# Reading an antibody interface on a Cro/CI family transcriptional regulator

The target is a Cro/CI family transcriptional regulator from Comamonadaceae: MNALDIAIKNAGGVGKLAAAIGVGQPVVSNWRARGTTPDAVHCVAIERATSGVVTRQALRPEDWHLIWPELLAGAGAEAVTQEPAHG

The starting antibody Fv: VH: EVQLVESGGGVVQPGGSLRLSCAASGFNLDDSSMSWIRQAPGKGLEWVSGIVWSINLEYYRDSVKGRFTISRDNSRKTLYLQMNSLRAEDTAVYYCARRNDRSGSYVGLDYWGQGTTVTVSS VL: DIVMTQTPLSLPVTPGEPASISCRSNQDVSLLGRLSFLEWYLQKPGQSPRLLIYKASNRASGVPDRFSGSGAGTDFTLRISRVEAEDVGVYYCMQSLLHPPTFGQGTKVDIK

Computed backbone of the complex, before any changes:
């Protein structure tokens, strides 16, 4: 089971998770069927809906550190890549 | 200091209703999930219902779905459990409990109230 | 629902001796095979439950280091290295990964 499948079961089903994050059931079903990762906004929503059990880092293991570099400092992180410039 | 204080328990007939309250203080509710857990006399613990406080997202065990309603009053920092169509098997001590669910901070149900007793009998 | 099975259900102990409680789930309660969302609680006589261990092996704040948790996936153990009289009560494991959260049936630890 991948992180999205666990989030679905933690929430009590596809319909429950979809309602909890404000999307239609087909959106969640398509993520699962296509093996795609949810976008950043929905990863945060899933994390909140699962009471922090399924984190955004778990949903996007390969690039969460590029999207949310601020989480590296708070999680006992590995060596930190340079944070993106922000004006 | 974190405090959770339950109230509203009592004796009711089968088919009756009760509303339990849990007054919360000493922590940021927006970083928390709250749960109701019950314990029948001489039995173990059973999770009943939960809420993700900041987004008002409600969860129920199947056996109470449609009969019980969890809710919150953010201004009074109070969690509620409205229990309708009560049955003898709902007889238990009911606890409210907090989980800190901020990202990276998951620690389980780290604070519990003292419990309030619900007795359903004719 | 995930069934959590504790053994033994009753555990008489002598103060100063070690004790172990087993908790087995009928489904994997780990996230990605790495983080097991398994908690241990103690309910002392006449009191509310208290969190001892979270994520299988992490001690909660204020919990003495004689308590330790181990295991992963489906098989978990709570160990008390030297039992003290204040450790009597009922110990519960709980999984919090999959809806609904479920408790084991409890292990009553009592002085012989």
């Amino acid at each position: 089971m991948n992180a999205l499948d666990i989030a679905i079961k933690n929430a009590g089903g596809v319909g429950k998770l979809a309602a909890a994050i404000g999307v239609g059931q087909p959106v969640v079903s398509n993520w699962r069927a296509r093996g795609t990762t949810p976008d950043a906004v929905h990863c945060v929503a899933i994390e909140r809906a699962t009471s922090g059990v399924v984190t955004r880092q778990a949903l996007r293991p390969e690039d969460w550190h590029l999207i949310w570099p601020e989480l590296l400092a708070g999680a006992g992180a590995e060596a930190v890549t340079q944070e993106p410039a922000h004006g | 200091e974190v405090q959770l204080v339950e109230s509203g328990g009592g004796v009711v007939q089968p088919g009756g209703s009760l509303r339990l309250s849990c007054a919360a203080s000493g922590f940021n509710l927006d970083d928390s999930s709250m749960s109701w857990i019950r314990q029948a006399p001489g039995k173990g613990l059973e999770w009943v219902s939960g809420i993700v406080w900041s987004i008002n997202l409600e969860y129920y065990r199947d056996s109470v779905k449609g009969r019980f309603t969890i809710s919150r009053d953010n201004s009074r920092k109070t969690l509620y459990l409205q229990m309708n169509s009560l049955r003898a098997e709902d007889t238990a001590v009911y606890y409210c409990a907090r989980r800190n669910d901020r990202s990276g901070s998951y620690v389980g149900l780290d604070y519990w109230g003292q419990g309030t007793t619900v007795t359903v009998s004719s | 629902d995930i069934v959590m099975t504790q053994t033994p259900l009753s555990l008489p102990v002598t103060p100063g001796e070690p004790a172990s409680i087993s908790c087995r789930s009928n489904q994997d309660v780990s996230l990605l095979g790495r983080l097991s969302f398994l908690e241990w609680y103690l309910q002392k006589p006449g009191q509310s439950p208290r969190l001892l261990i979270y994520k299988a092996s992490n001690r909660a704040s204020g919990v003495p280091d004689r308590f330790s948790g181990s295991g992963a996936g489906t098989d978990f153990t709570l160990r008390i290295s030297r039992v003290e009289a204040e450790d009597v009560g009922v110990y519960y494991c709980m999984q919090s990964l999959l809806h609904p959260p479920t408790f084991g049936q409890g292990t009553k630890v009592d002085i012989k």

The site is largely helical. The light chain covers target N2, A3, I6, K9 and N10, the heavy chain covers A11, K16, A20 and the stretch from E47 to S51, and both reach V53. Numbering is sequential along each chain, and antibody residues are labelled heavy or light.

All structures and binding outcomes here are predicted, not measured. Each design is built on the baseline, meaning the best design so far, and compared with it.

## Heavy D101Y and S105G

Carrying heavy D101Y and S105G, the antibody is predicted to bind more strongly than the starting baseline. In CDR-H3, heavy D101 touches only target S51, whereas tyrosine lies across R48, S51 and G52. Heavy 105 makes no steady contact either way. The ring's broader coverage is a plausible explanation, though glycine could also help the loop settle. Both substitutions carry forward.

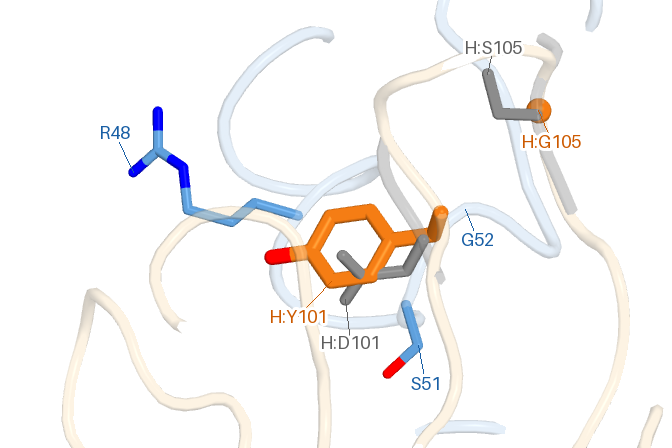
Heavy D101Y and S105G by target R48, S51 and G52, with old side chains gray, new ones orange and target residues blue. Dashes in these pictures mark polar contacts in a single prediction; the text goes by what most predictions agree on, which may be fewer bonds.

## Heavy S33T, I55N and Y101T

For heavy S33T, I55N and Y101T, the prediction is strongly unfavorable. No reliable binding arrangement emerges. In the baseline, heavy S33 hydrogen-bonds to target S51, while heavy I55 and Y101 rest against R48. Shrinking the ring and making heavy 55 polar may leave the arginine's aliphatic stem poorly covered. The baseline stays.

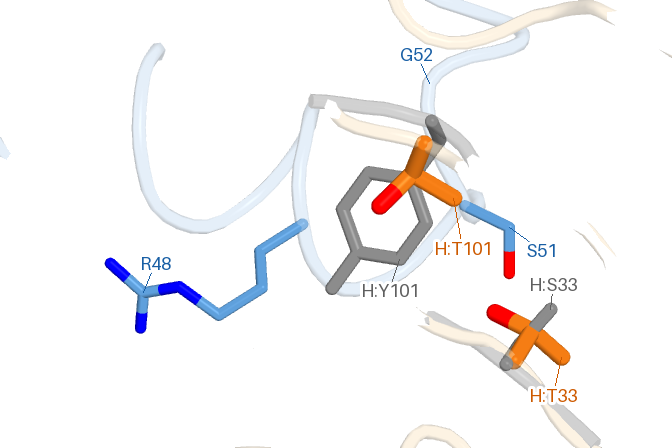
Heavy Y101T and S33T laid onto the baseline pose, with target R48, S51 and G52.

## Heavy L57A and Y106L, light L98Y

If heavy L57A, heavy Y106L and light L98Y are made, the antibody is expected to bind worse. The shorter heavy A57 keeps target A20 but loses A49. Heavy L106 still meets V53, and light Y98 adds I6 to its K9 contact. Trimming the heavy side chains may cost more than the new ring returns, so none is kept.

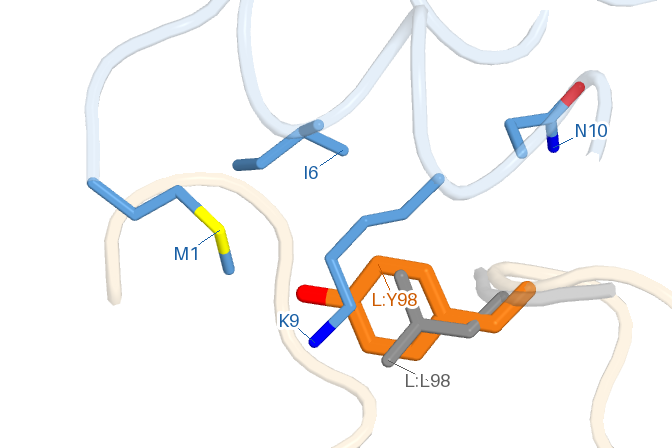
Light L98Y with target M1, I6, K9 and N10.

## Heavy S33N and Y101W, light F37L

Heavy S33N, heavy Y101W and light F37L render the antibody a much weaker predicted binder. Its placement becomes uncertain. Both heavy substitutions add bulk beside target S51, which may crowd that spot, while light F37L removes the ring lying against V53. Their effects cannot be separated, and all are dropped.

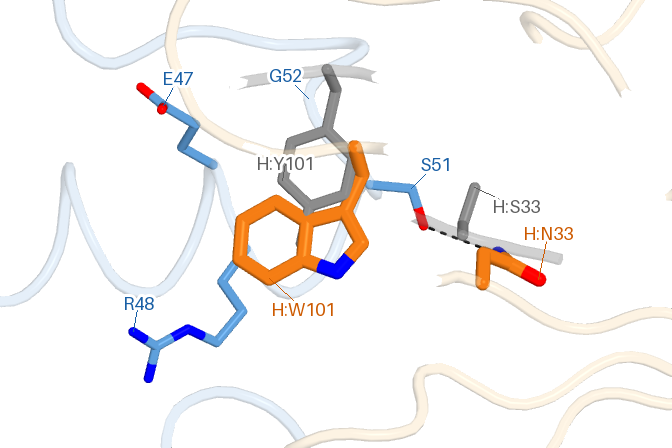
Heavy Y101W and S33N with target E47, R48, S51 and G52.

## Heavy D30G and S32Y

In the modelling, heavy D30G and S32Y appear to compromise binding severely. Neither CDR-H1 position steadily touches the target before or after, yet the pose shifts. Heavy V52 and I55 lose target R48, and heavy L57 loses A49. New contacts, including a hydrogen bond from heavy Y101 to target E47, do not compensate. The effect is probably indirect, through loop shape, and the baseline holds.

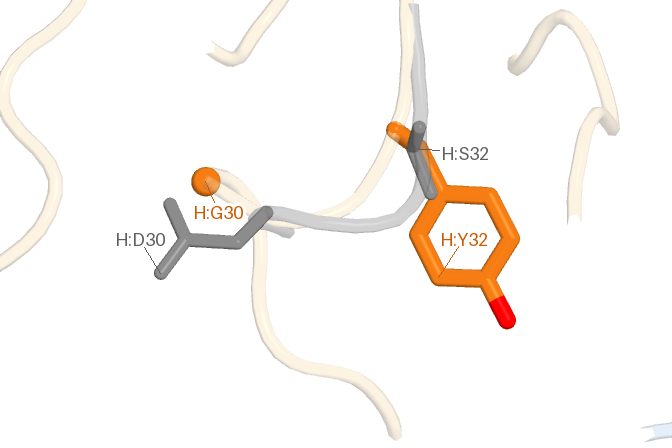
Heavy D30G and S32Y, with no target residue close enough to draw.

## Heavy Y101A, light F37L and L97F

With heavy Y101A, light F37L and light L97F, the antibody is probably a far weaker binder than the baseline. The model cannot place it reliably. The substitutions remove the rings at target R48 and V53 and enlarge light L97, which sits against target I6 and hydrogen-bonds to N10 through its backbone. Lost coverage or crowding could be responsible, and none carries forward.

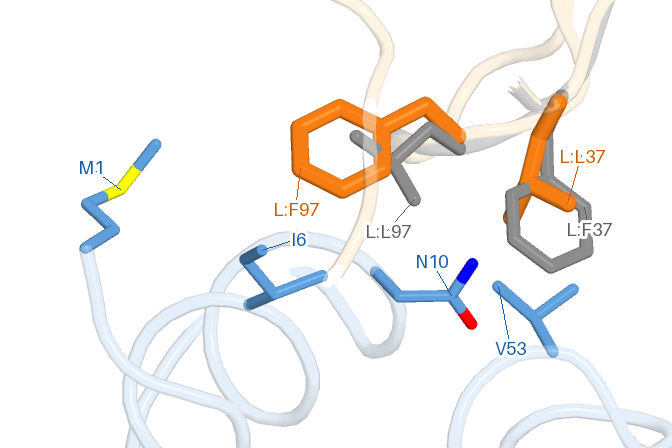
Light L97F and F37L laid onto the baseline pose, with target M1, I6, N10 and V53.

## Heavy L57R and Y101F, light L31F

The predicted effect of heavy L57R, heavy Y101F and light L31F is very unfavorable. Heavy F101 keeps the tyrosine's contacts, and light F31 adds target A58 to A3, I6 and V54. Heavy R57 trades target A49 for A19, hydrogen-bonding to its backbone, while heavy V52 and I55 lose R48. That loss may outweigh the added contacts, so the baseline is unchanged.

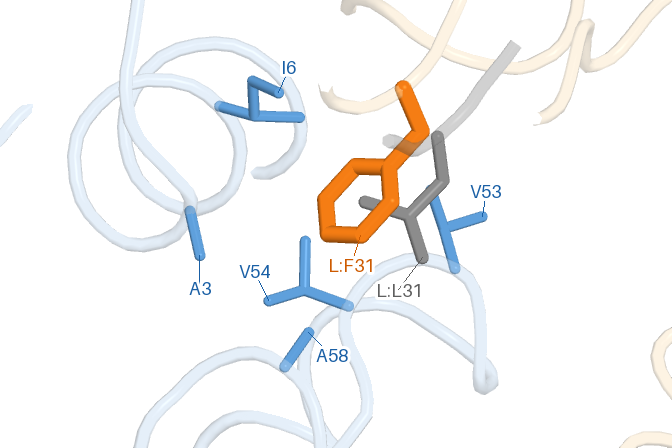
Light L31F with target A3, I6, V53, V54 and A58.

## Heavy Y106D, light S30M and L98Y

Make heavy Y106D, light S30M and light L98Y, and the antibody is expected to bind much worse. No dependable pose is found. Heavy Y106 covers target V53 in the baseline, and a carboxylate is a poor chemical partner for valine. That is only a suspicion, since light S30, grazing target I6, and light L98, against K9, also grow. All are discarded.

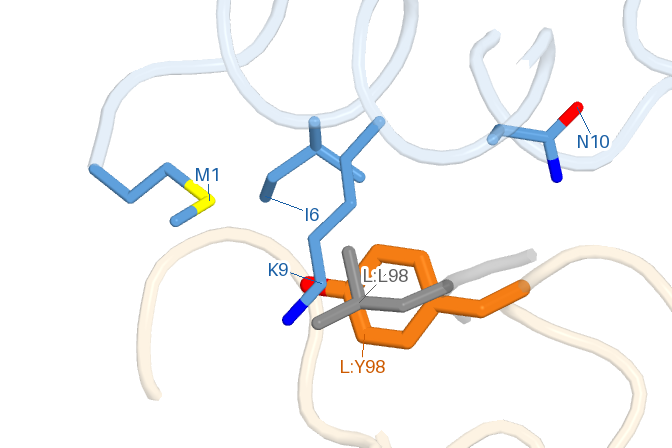
Light L98Y with target M1, I6, K9 and N10.

## Heavy S54A and Y59H

Heavy S54A and Y59H make the antibody a stronger predicted binder. Heavy 54 only brushes target R48 either way. Heavy H59 keeps target A11 but gives up the tyrosine's K16 contact and its hydrogen bond to the A49 backbone. Heavy I55 gains target A49, and light H99 swaps its contacts around target K9 and G12 for a hydrogen bond to the N10 backbone.

The contacts do not clearly explain the gain, though a smaller ring may let the neighbors seat better. This pair joins the baseline.

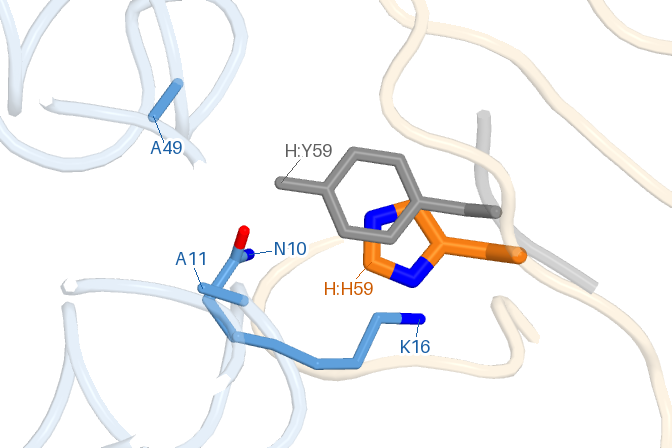
Heavy Y59H with target N10, A11, K16 and A49.

## Heavy R102P and light H99K

By prediction, heavy R102P and light H99K appear to weaken binding. Light K99 still hydrogen-bonds to target N10, but the histidine's bond to its backbone is gone. Heavy 102 has no steady contact in either form, although proline could constrain CDR-H3. Either might account for the decline, and neither is kept.

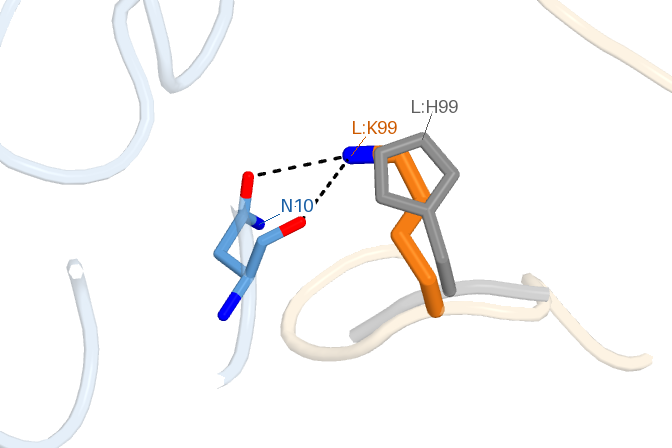
Light H99K with target N10.

## Heavy L57K and light L31D

Carrying heavy L57K and light L31D, the antibody is predicted to be far weaker than the baseline. Its position on the target is unresolved. Heavy L57 lies against target A20, and light L31 against I6 and V54. Both substitutions put charge against nonpolar side chains, where shedding water probably brings little return. The baseline stays.

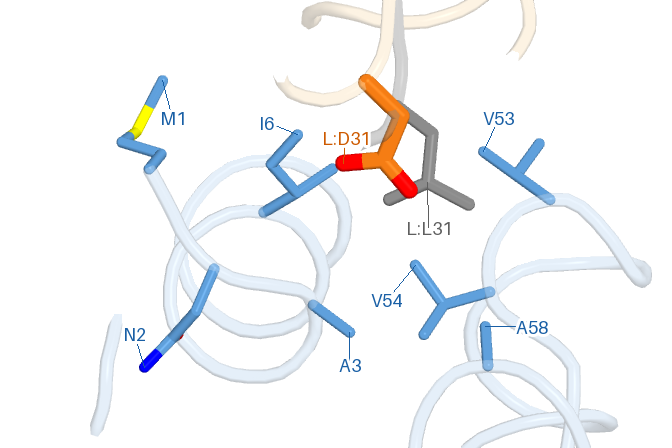
Light L31D laid onto the baseline pose, with target M1, N2, A3, I6, V53, V54 and A58.

## Heavy A54K, light L31V and L97M

Heavy A54K with light L31V and L97M is computed to be strongly unfavorable. Heavy K54 presses against target R48, light V31 keeps I6 but loses V54, and light M97 adds V53 to the leucine's contacts. The pose shifts, and light H99 loses its bond to the target N10 backbone. Lysine beside arginine may be repulsive, but no substitution is isolated. The set is dropped.

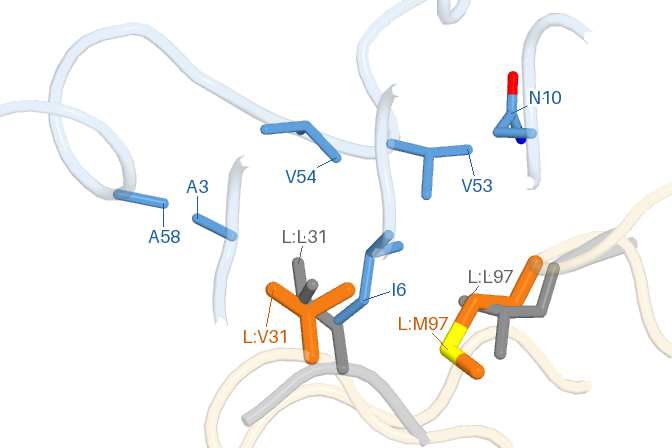
Light L31V and L97M with target A3, I6, N10, V53, V54 and A58.

## Heavy Y101N and light L97P

If heavy Y101N and light L97P go in, binding is predicted to be much worse. The complex has no trustworthy arrangement. Asparagine offers less surface than the ring spanning target R48, S51 and G52. Proline removes both the leucine side chain at target I6 and a backbone NH, which could disrupt the hydrogen bond to N10. Neither is retained.

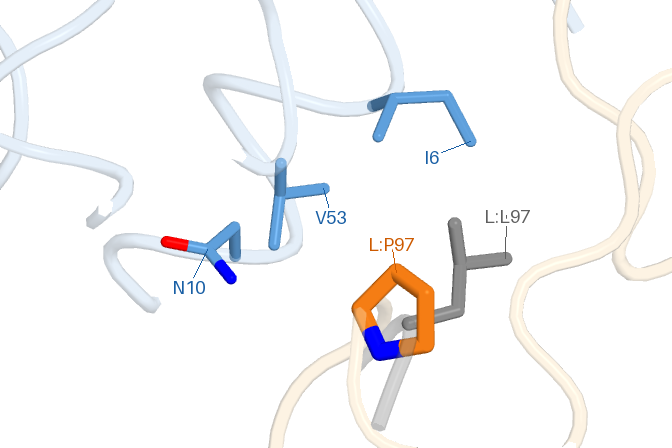
Light L97P with target I6, N10 and V53.

## Heavy Y101P and light L35I

Heavy Y101P and light L35I leave predicted binding about the same. Heavy P101 keeps only target S51, while heavy Y106 picks up G52. Light 35, previously without steady contact, just grazes target V80. An aromatic ring at heavy 101 is therefore not essential here, perhaps because proline supports a useful loop shape. With no clear gain, the baseline stands.

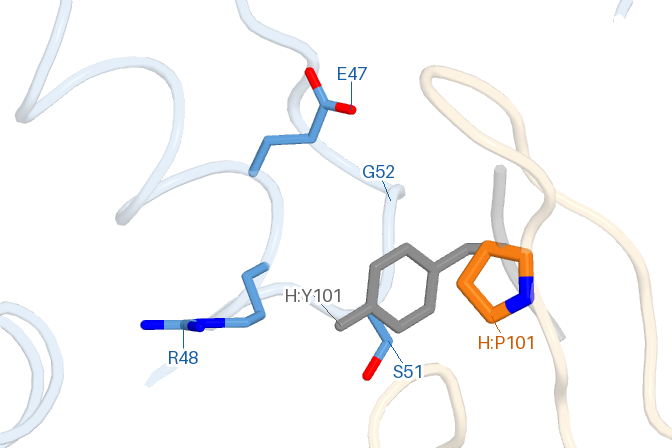
Heavy Y101P with target E47, R48, S51 and G52.

## Light L31V, L32N and L35E

In the modelling, light L31V, L32N and L35E appear to boost binding. Light L32 only skims target A3 and A58, but asparagine sits against A3 and hydrogen-bonds to the backbones of both, while its own backbone bonds to that of M1. Light V31 keeps target I6 and exchanges V54 for A3. Light 35 has no steady contact in either form.

The new hydrogen bonds are the likeliest explanation, especially as light L31V also appears in a much weaker design. All three substitutions are kept.

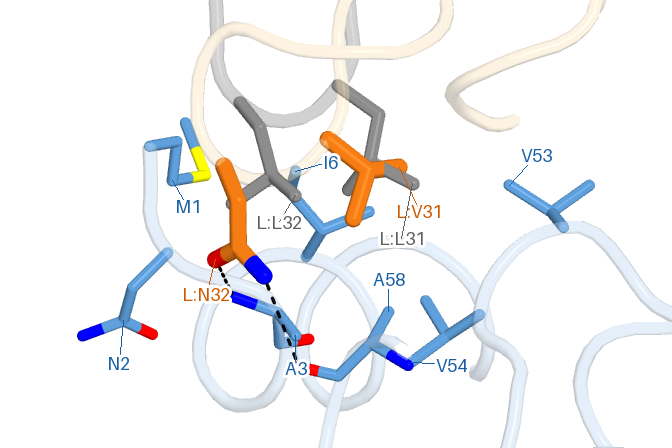
Light L31V and L32N with target M1, N2, A3, I6, V53, V54 and A58.

## What this target wants from a binder

The best design combines heavy S54A, Y59H, D101Y and S105G with light L31V, L32N and L35E. It is predicted to bind far better than the start, with a confidently modelled interface.

Final sequence: VH: EVQLVESGGGVVQPGGSLRLSCAASGFNLDDSSMSWIRQAPGKGLEWVSGIVWAINLEHYRDSVKGRFTISRDNSRKTLYLQMNSLRAEDTAVYYCARRNYRSGGYVGLDYWGQGTTVTVSS VL: DIVMTQTPLSLPVTPGEPASISCRSNQDVSVNGRESFLEWYLQKPGQSPRLLIYKASNRASGVPDRFSGSGAGTDFTLRISRVEAEDVGVYYCMQSLLHPPTFGQGTKVDIK

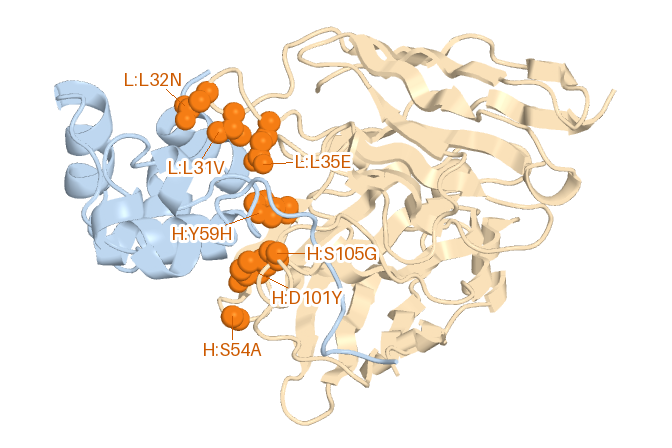
The final complex, with the target pale blue, the antibody pale orange and side chains that differ from the start as orange spheres.

On the heavy chain, the predictions favor covering target R48, A49, S51 and G52 with uncharged side chains: isoleucine at 55, tyrosine at 106, and tyrosine at 101, where proline also seems tolerated. A small S33 hydrogen-bonds to target S51, H59 meets A11, and the E58 backbone bonds to K16. Heavy R102 sits near the like-charged target R56, a possible liability.

On the light chain, they favor aliphatic V31 and L97 against target I6, aromatic F37 against V53, and L98 beside K9 and N10. Polar groups suit places where the target's backbone is available, as with light N32 at target A3 and A58, and light H99 at N10.

The predictions argue against charge facing target A20, I6 or V53, lysine beside R48, extra bulk at heavy 33, replacing light L97 or F37, and remodelling CDR-H1 just because it seems to touch little. Every design changes several residues at once, so these preferences remain inferences about individual positions.